User: The target is the TnpV protein from Erysipelotrichaceae.

Target sequence: MIKVIDVQGNYLHDTYERRAKGLVKKGRASYINECTICMGSASGKEPYMEQMTKEEMLKEIELMLKNQDYFKMALDTIEKIPTDMDKELVEQRITAVMNIVKEKETTNQKLIDLWTQMYQA

Starting minibinder: NGGDDDEESLKRFRKILKISRETYAEFKAEGKDPAEFFDDLREELEELLEEDDDELTRERIDLTKRLKRVYKIFKRYEIPFPEFMIHRLVFEPQ

All structures and binding effects discussed here are predicted by computation rather than measured.

What does R66K/E92L do to the binder?

Model: Binder Arg66 hydrogen-bonds to the target's Lys72 backbone, rests on Leu75 and pairs with Glu79, while binder Glu92 only grazes target Ile112. The calculation favors the variant, making it the current lead. Lys66 keeps target Leu75 and forms salt bridges with both Asp76 and Glu79, and Leu92 makes a backbone hydrogen bond to target Gln109. Lysine may suit this acidic patch better, though either change could be responsible.

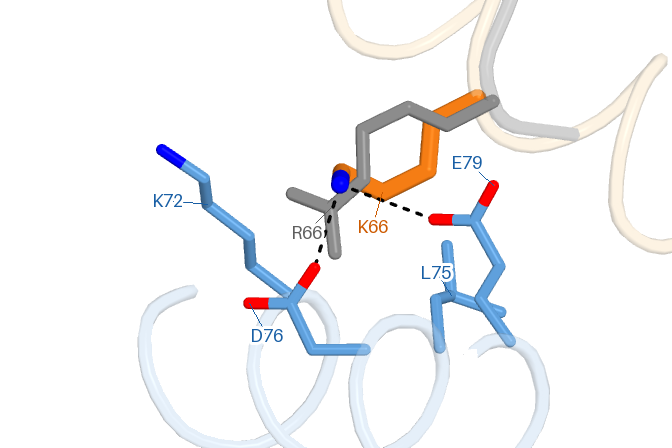
R66K is shown with the old side chain gray, the new one orange, and target Lys72, Leu75, Asp76 and Glu79 blue. In every panel, a dashed line is a polar contact in that particular model; the text follows the consensus of the predictions, so the two can differ.

User: What about F13L/F91P?

Model: Phe13 brushes target Leu65, and Phe91 lies against target Leu65 and Ile112. This is a predicted loss, so the current lead stays. Leu13 settles against target Glu62 and Leu65, but Pro91 retains only Ile112. Proline may be too short to span that hydrophobic surface.

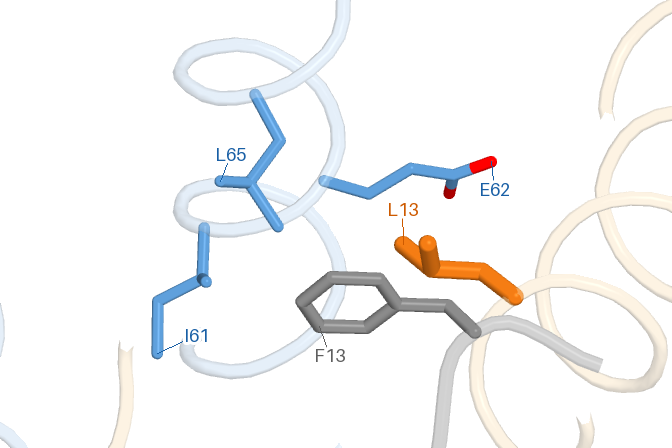
F13L appears beside target Ile61, Glu62 and Leu65.

User: How does D6E/L56E/E59S/I79R fare?

Model: Asp6 pairs with target Lys59, Leu56 and Glu59 have no steady partners, and the loop residue Ile79 touches target Glu91 and Ile94. The variant is favored and becomes the current lead. Glu6 still touches target Lys59 without the salt bridge, Glu56 meets target Lys66, and Ser59 hydrogen-bonds to target Lys72. Arg79 keeps target Ile94 and hydrogen-bonds to Thr95. Arginine plausibly offers both a greasy stem and a polar tip, but its contribution is not isolated.

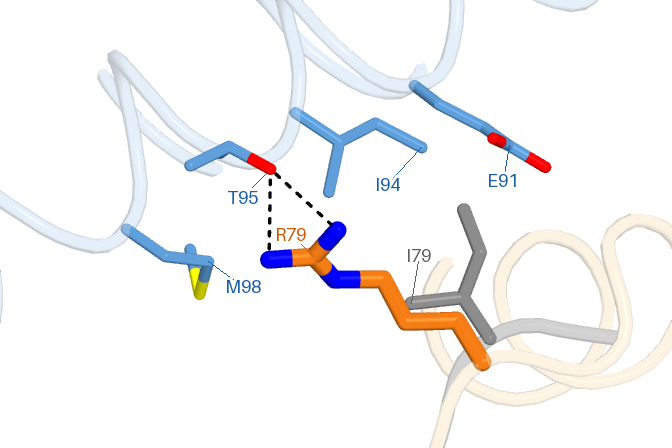
I79R is drawn with target Glu91, Ile94, Thr95 and Met98.

User: And V70M/R88M/P93K/Q94Y?

Model: Val70 sits against target Leu75 and Ile78. Arg88, in helix 4, bonds to the target's Leu65 backbone, pairs with Glu105 and touches Gln68, Phe71 and Asn108. In the tail, Pro93 meets target Thr116, and Gln94 meets target Gln109 and Asp113. The predicted loss is large, and no reliable binding arrangement emerges. Methionine cannot reproduce arginine's polar bonds, which is one possible cause.

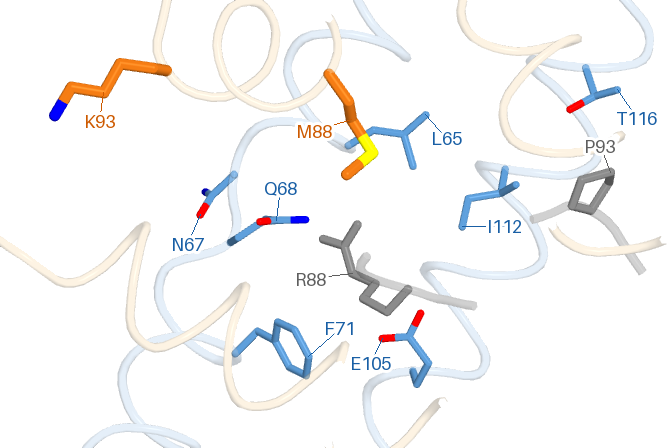
R88M and P93K are overlaid on the earlier design's pose, near target Leu65, Phe71, Glu105 and Thr116.

User: What happens with D54N/R60M/F84V?

Model: Asp54 has no stable contact, Arg60 hydrogen-bonds to target Gln68, and Phe84 in helix 4 covers target Val101, Lys102 and Glu105. A predicted gain makes this the current lead. Neither Asn54 nor Met60 steadily engages the target, and Val84 touches only Glu105, so the local contacts do not explain it. Farther away, binder Glu7 and Arg14 gain salt bridges to target Lys59 and Glu62, which may contribute.

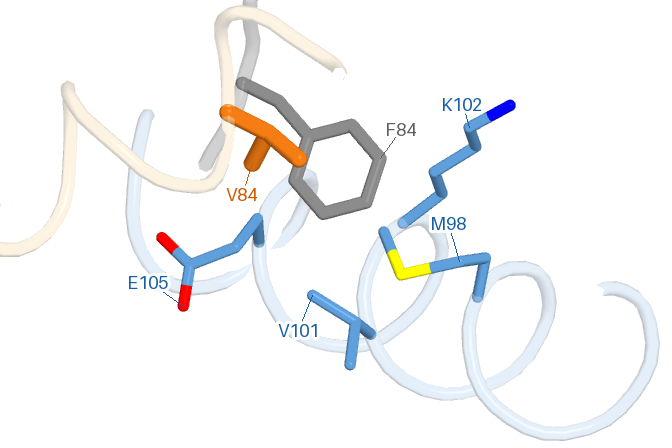
F84V is shown among target Met98, Val101, Lys102 and Glu105.

User: What does R14V/R21V/L67F do?

Model: In helix 1, Arg14 pairs with target Glu62 and touches Tyr119, while Arg21 skims target Trp115. Leu67 in helix 3 nestles against target Phe71 and Leu75. The calculation strongly disfavors the variant and cannot place it with confidence. Valine forfeits the salt bridge, and phenylalanine may crowd a site that fits leucine.

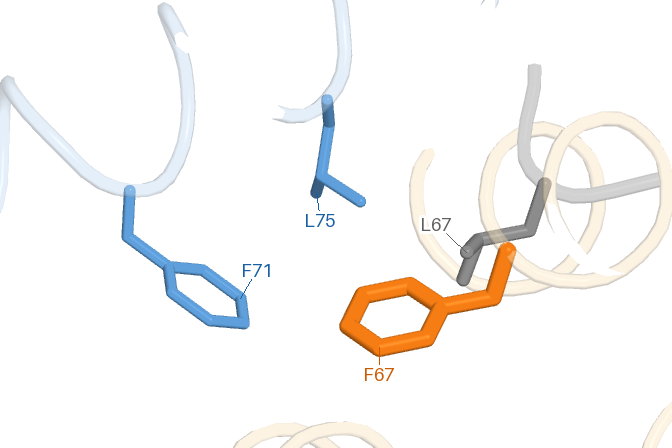
L67F appears with target Phe71 and Leu75.

User: How about F13E/K66E/R79Q?

Model: Phe13 now touches target Glu62, Lys66 and Trp115. The binder's own Lys66 pairs with target Asp76 and Glu79, and Arg79 holds target Ile94 and Thr95. The result is a large predicted loss, with the complex left uncertain. Both new glutamates would face acidic target residues, so repulsion is a reasonable suspect.

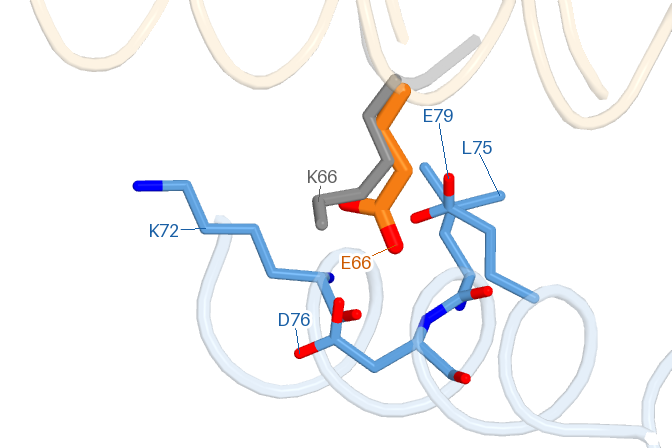
K66E is laid onto the earlier design's pose beside target Lys72, Leu75, Asp76 and Glu79.

User: And L63P/K66M/L67R?

Model: All sit in helix 3, where Leu63 touches target Gln68 and Phe71, Lys66 bridges to the acidic patch, and Leu67 meets target Phe71 and Leu75. This variant is heavily disfavored, with no dependable placement. Proline could disrupt the helix, methionine removes a paired charge, and arginine would bring charge onto a hydrophobic surface.

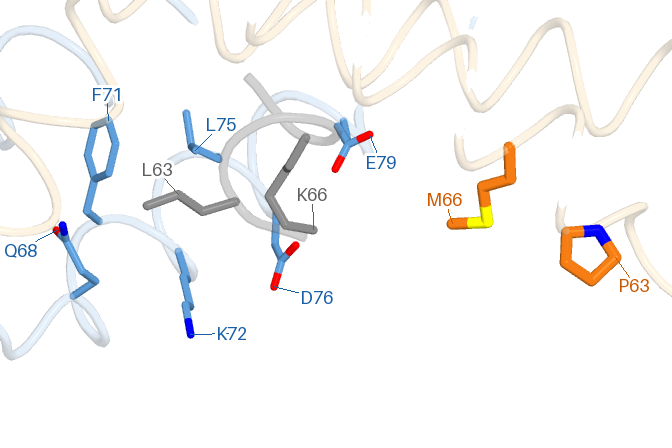
K66M and L63P are superimposed on the earlier design's pose, with target Gln68, Phe71, Asp76 and Glu79.

User: What comes of F13I/L63A/K66R/P93I?

Model: Phe13 lies against target Glu62, Lys66 and Trp115, Leu63 against target Gln68 and Phe71, and Pro93 against target Thr116. Binder Lys66 pairs with the acidic patch. A large loss is predicted, and the binder's position is unresolved. Arginine at 66 is compatible with the starting interface, so suspicion falls more on the other changes, perhaps the reduced bulk at 13 and 63.

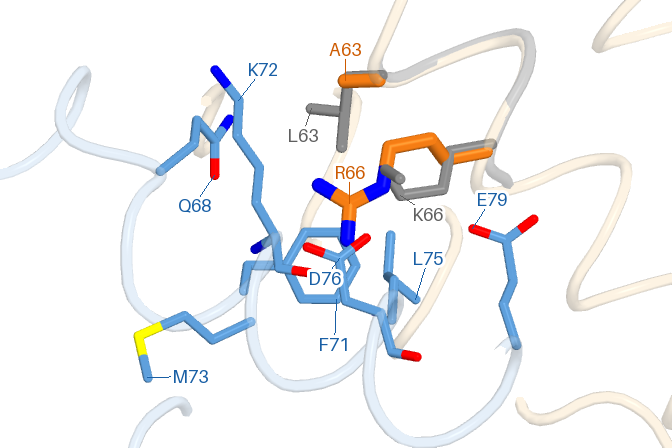
K66R and L63A are mapped onto the earlier design's pose near target Gln68, Phe71, Leu75 and Glu79.

User: What about R79H/M85I?

Model: Arg79 contacts target Ile94 and Thr95, and Met85 in helix 4 reaches target Phe71, Leu75 and Met98. The pair is strongly disfavored. His79 keeps both partners and adds target Glu91, but Ile85 no longer reaches Leu75, and binder Arg88 loses its hydrogen bonds to target Gln68. Branched isoleucine may fit less well than flexible methionine, and losing the positive charge at 79 could also matter.

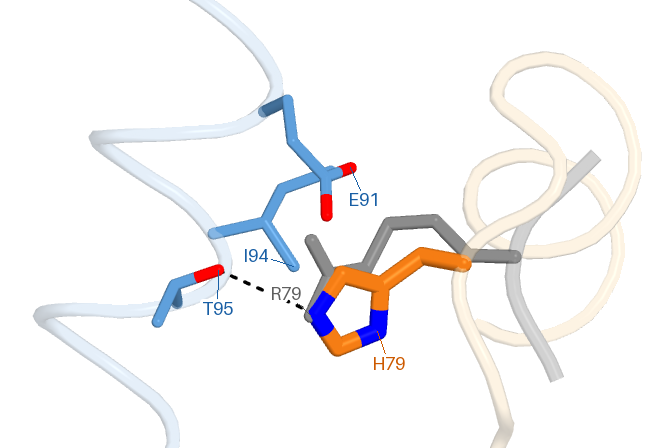
R79H is drawn beside target Glu91, Ile94 and Thr95.

User: How does E7Y/L63F/R88L/P93N compare?

Model: Glu7 pairs with target Lys59, Leu63 touches target Gln68 and Phe71, and Pro93 rests on target Thr116. Arg88 now bonds to the target's Leu65 and Asn67 backbones, Gln68 and Glu105, while lying against Phe71. The calculation gives a large loss and no trustworthy complex. Leucine cannot sustain that polar network, although the other changes may share the blame.

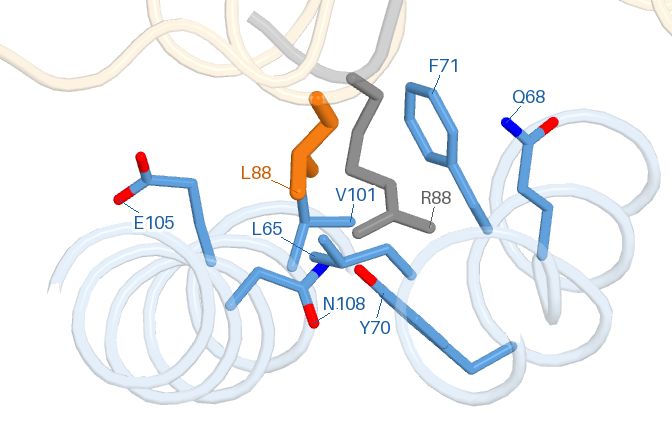
R88L appears among target Leu65, Gln68, Phe71 and Glu105.

User: And L67A/R79L?

Model: Leu67 contacts target Phe71 and Leu75, and Arg79 contacts target Ile94 and Thr95. The variant is disfavored. Ala67 scarcely reaches Leu75, while Leu79 touches target Glu91 and Ile94 without the hydrogen bond to Thr95. Thinner hydrophobic packing and the missing bond are both plausible costs.

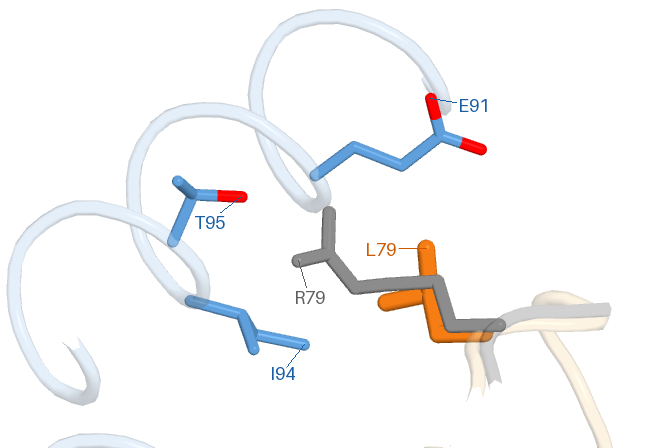
R79L is shown with target Glu91, Ile94 and Thr95.

User: What happens with E6D/F13A/R88E/F91N?

Model: Glu6 touches target Leu63 near the like-charged Glu60, and Phe13 meets target Glu62, Lys66 and Trp115. Arg88 holds its polar network, and Phe91 covers target Leu65 and Ile112. The predicted loss is large, leaving no clear binding geometry. Glu88 would probably repel target Glu105, and removing the aromatic rings gives up packing surface.

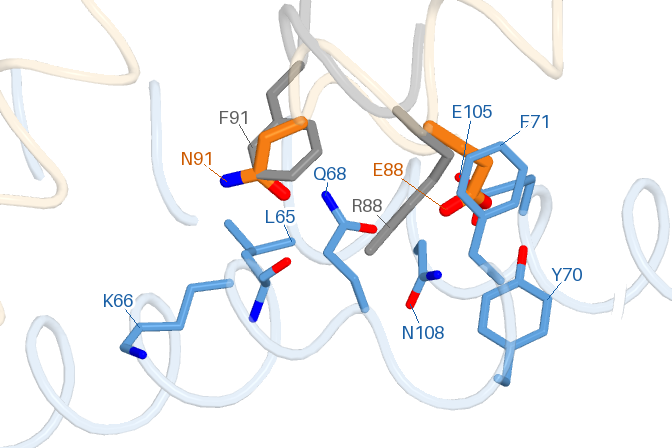
R88E and F91N are overlaid on the earlier design's pose beside target Leu65, Gln68, Phe71 and Glu105.

User: What does R79K/R88Y do?

Model: Arg79 hydrogen-bonds to target Thr95 beside Ile94, and Arg88 links the target's Leu65 and Asn67 backbones with Glu105. The calculation strongly disfavors this variant. Lys79 keeps only Ile94. Tyr88 still meets target Phe71 and Gln68 and bonds to the Val101 and Glu105 backbones, but the salt bridge and the links to Leu65 and Asn67 disappear. Arginine's combination of charge and branched hydrogen-bond donors may matter at both sites.

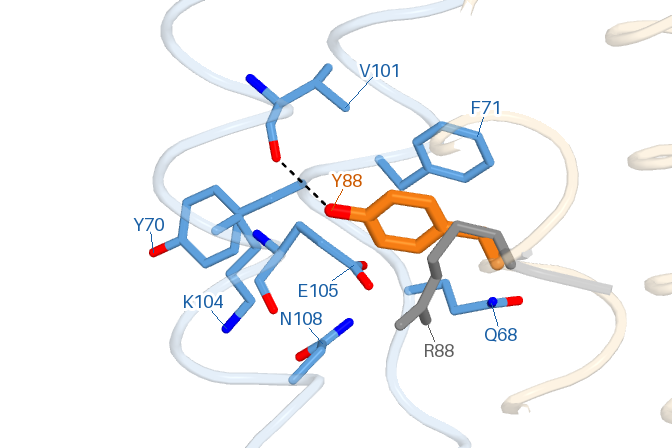
R88Y is drawn with target Gln68, Phe71, Val101 and Glu105.

User: How about R14E/R79E/Q94M?

Model: Arg14 engages target Glu62 and Tyr119, Arg79 target Ile94 and Thr95, and Gln94 target Gln109 and Asp113. Together the changes bring a large predicted loss. Glu14 turns to target Lys54 and Leu58, and other helix 1 contacts shift. Glu79 lies close to target Glu91, and Met94 keeps only target Gln109. The charge reversals probably conflict with the target's nearby acids.

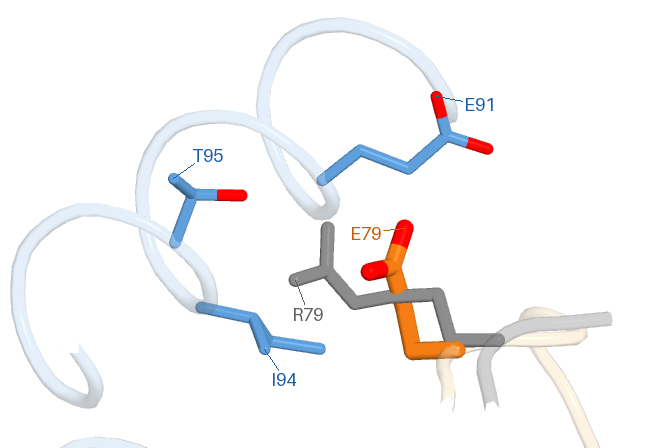
R79E appears beside target Glu91, Ile94 and Thr95.

User: And K66L/L92G?

Model: Binder Lys66 touches target Leu75 and pairs with Asp76 and Glu79, while Leu92 makes a backbone hydrogen bond to target Gln109. The variant is sharply disfavored and cannot be positioned reliably. Leucine cannot form the salt bridges, and glycine may loosen the tail.

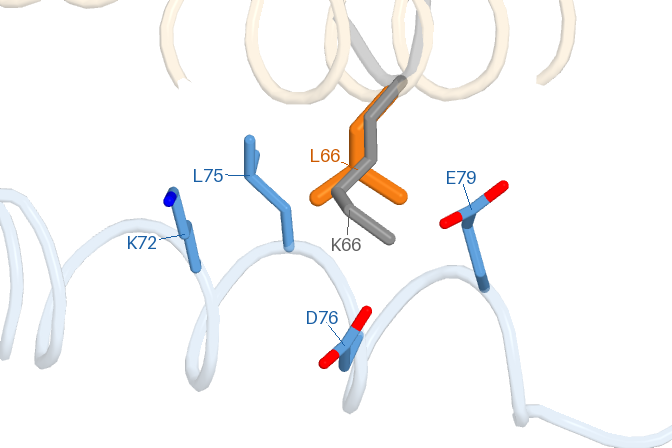
K66L is laid onto the earlier design's pose with target Lys72, Leu75, Asp76 and Glu79.

User: What comes of E6D/L67G/Y77Q/F91L?

Model: Glu6 touches target Leu63, and Leu67 target Phe71 and Leu75. Tyr77 in helix 3 lies on target Lys87 and Val90, and Phe91 on target Leu65 and Ile112. A loss is predicted. Asp6 has no steady partner, Gly67 hardly reaches target Leu75, Gln77 keeps only target Val90, and Leu91 only target Ile112. Each replacement is smaller, so reduced packing is a likely explanation.

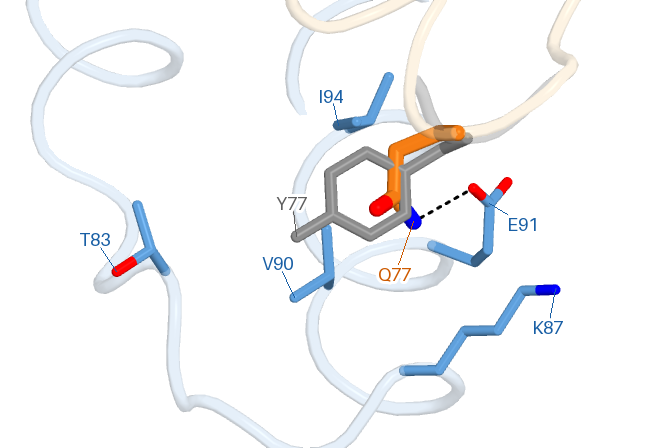
Y77Q is shown near target Thr83, Lys87, Val90 and Ile94.

User: Which design is best overall?

Model: The current lead, which carries R66K/E92L, D6E/L56E/E59S/I79R and D54N/R60M/F84V. It is strongly favored over the start, and its interface is predicted with confidence.

Final sequence: NGGDDEEESLKRFRKILKISRETYAEFKAEGKDPAEFFDDLREELEELLEEDDNEETRSMIDLTKKLKRVYKIFKRYERPFPEVMIHRLVFLPQ

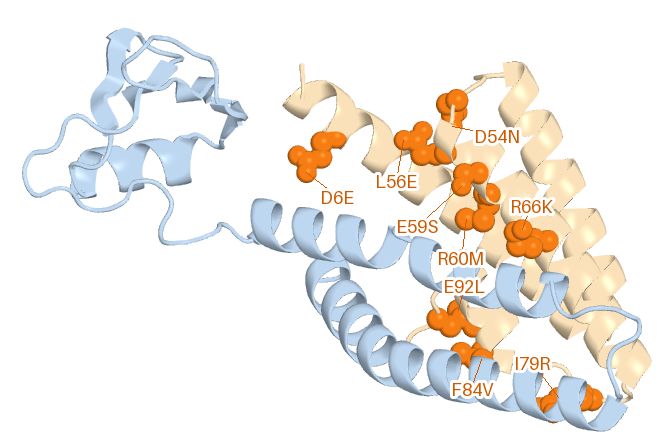
The whole complex shows the target in pale blue and the binder in pale orange, with side chains that differ from the start as orange spheres.

User: What does this target want from a binder?

Model: The predictions favor a hydrophobic center bordered by positive charges. Binder Leu63, Leu67, Val70, Ile73, Phe74 and Met85 cover the surface formed by target Phe71, Leu75, Ile78, Ile94 and Met98. Aromatic side chains at binder positions 13, 77 and 91 extend that packing.

Around it, binder Lys66 and Arg69 meet the target's Asp76 and Glu79 patch, Arg14 pairs with target Glu62, and Arg79 hydrogen-bonds to target Thr95. Binder Arg88 ties the target's backbone to Glu105, and every variant replacing it is strongly disfavored.

The calculations argue against acids at binder positions 13, 14, 66, 79 and 88, neutral residues at 66, proline within helix 3, and shrinking, enlarging or charging Leu67. Because every variant combines changes, these preferences for individual positions remain inferences.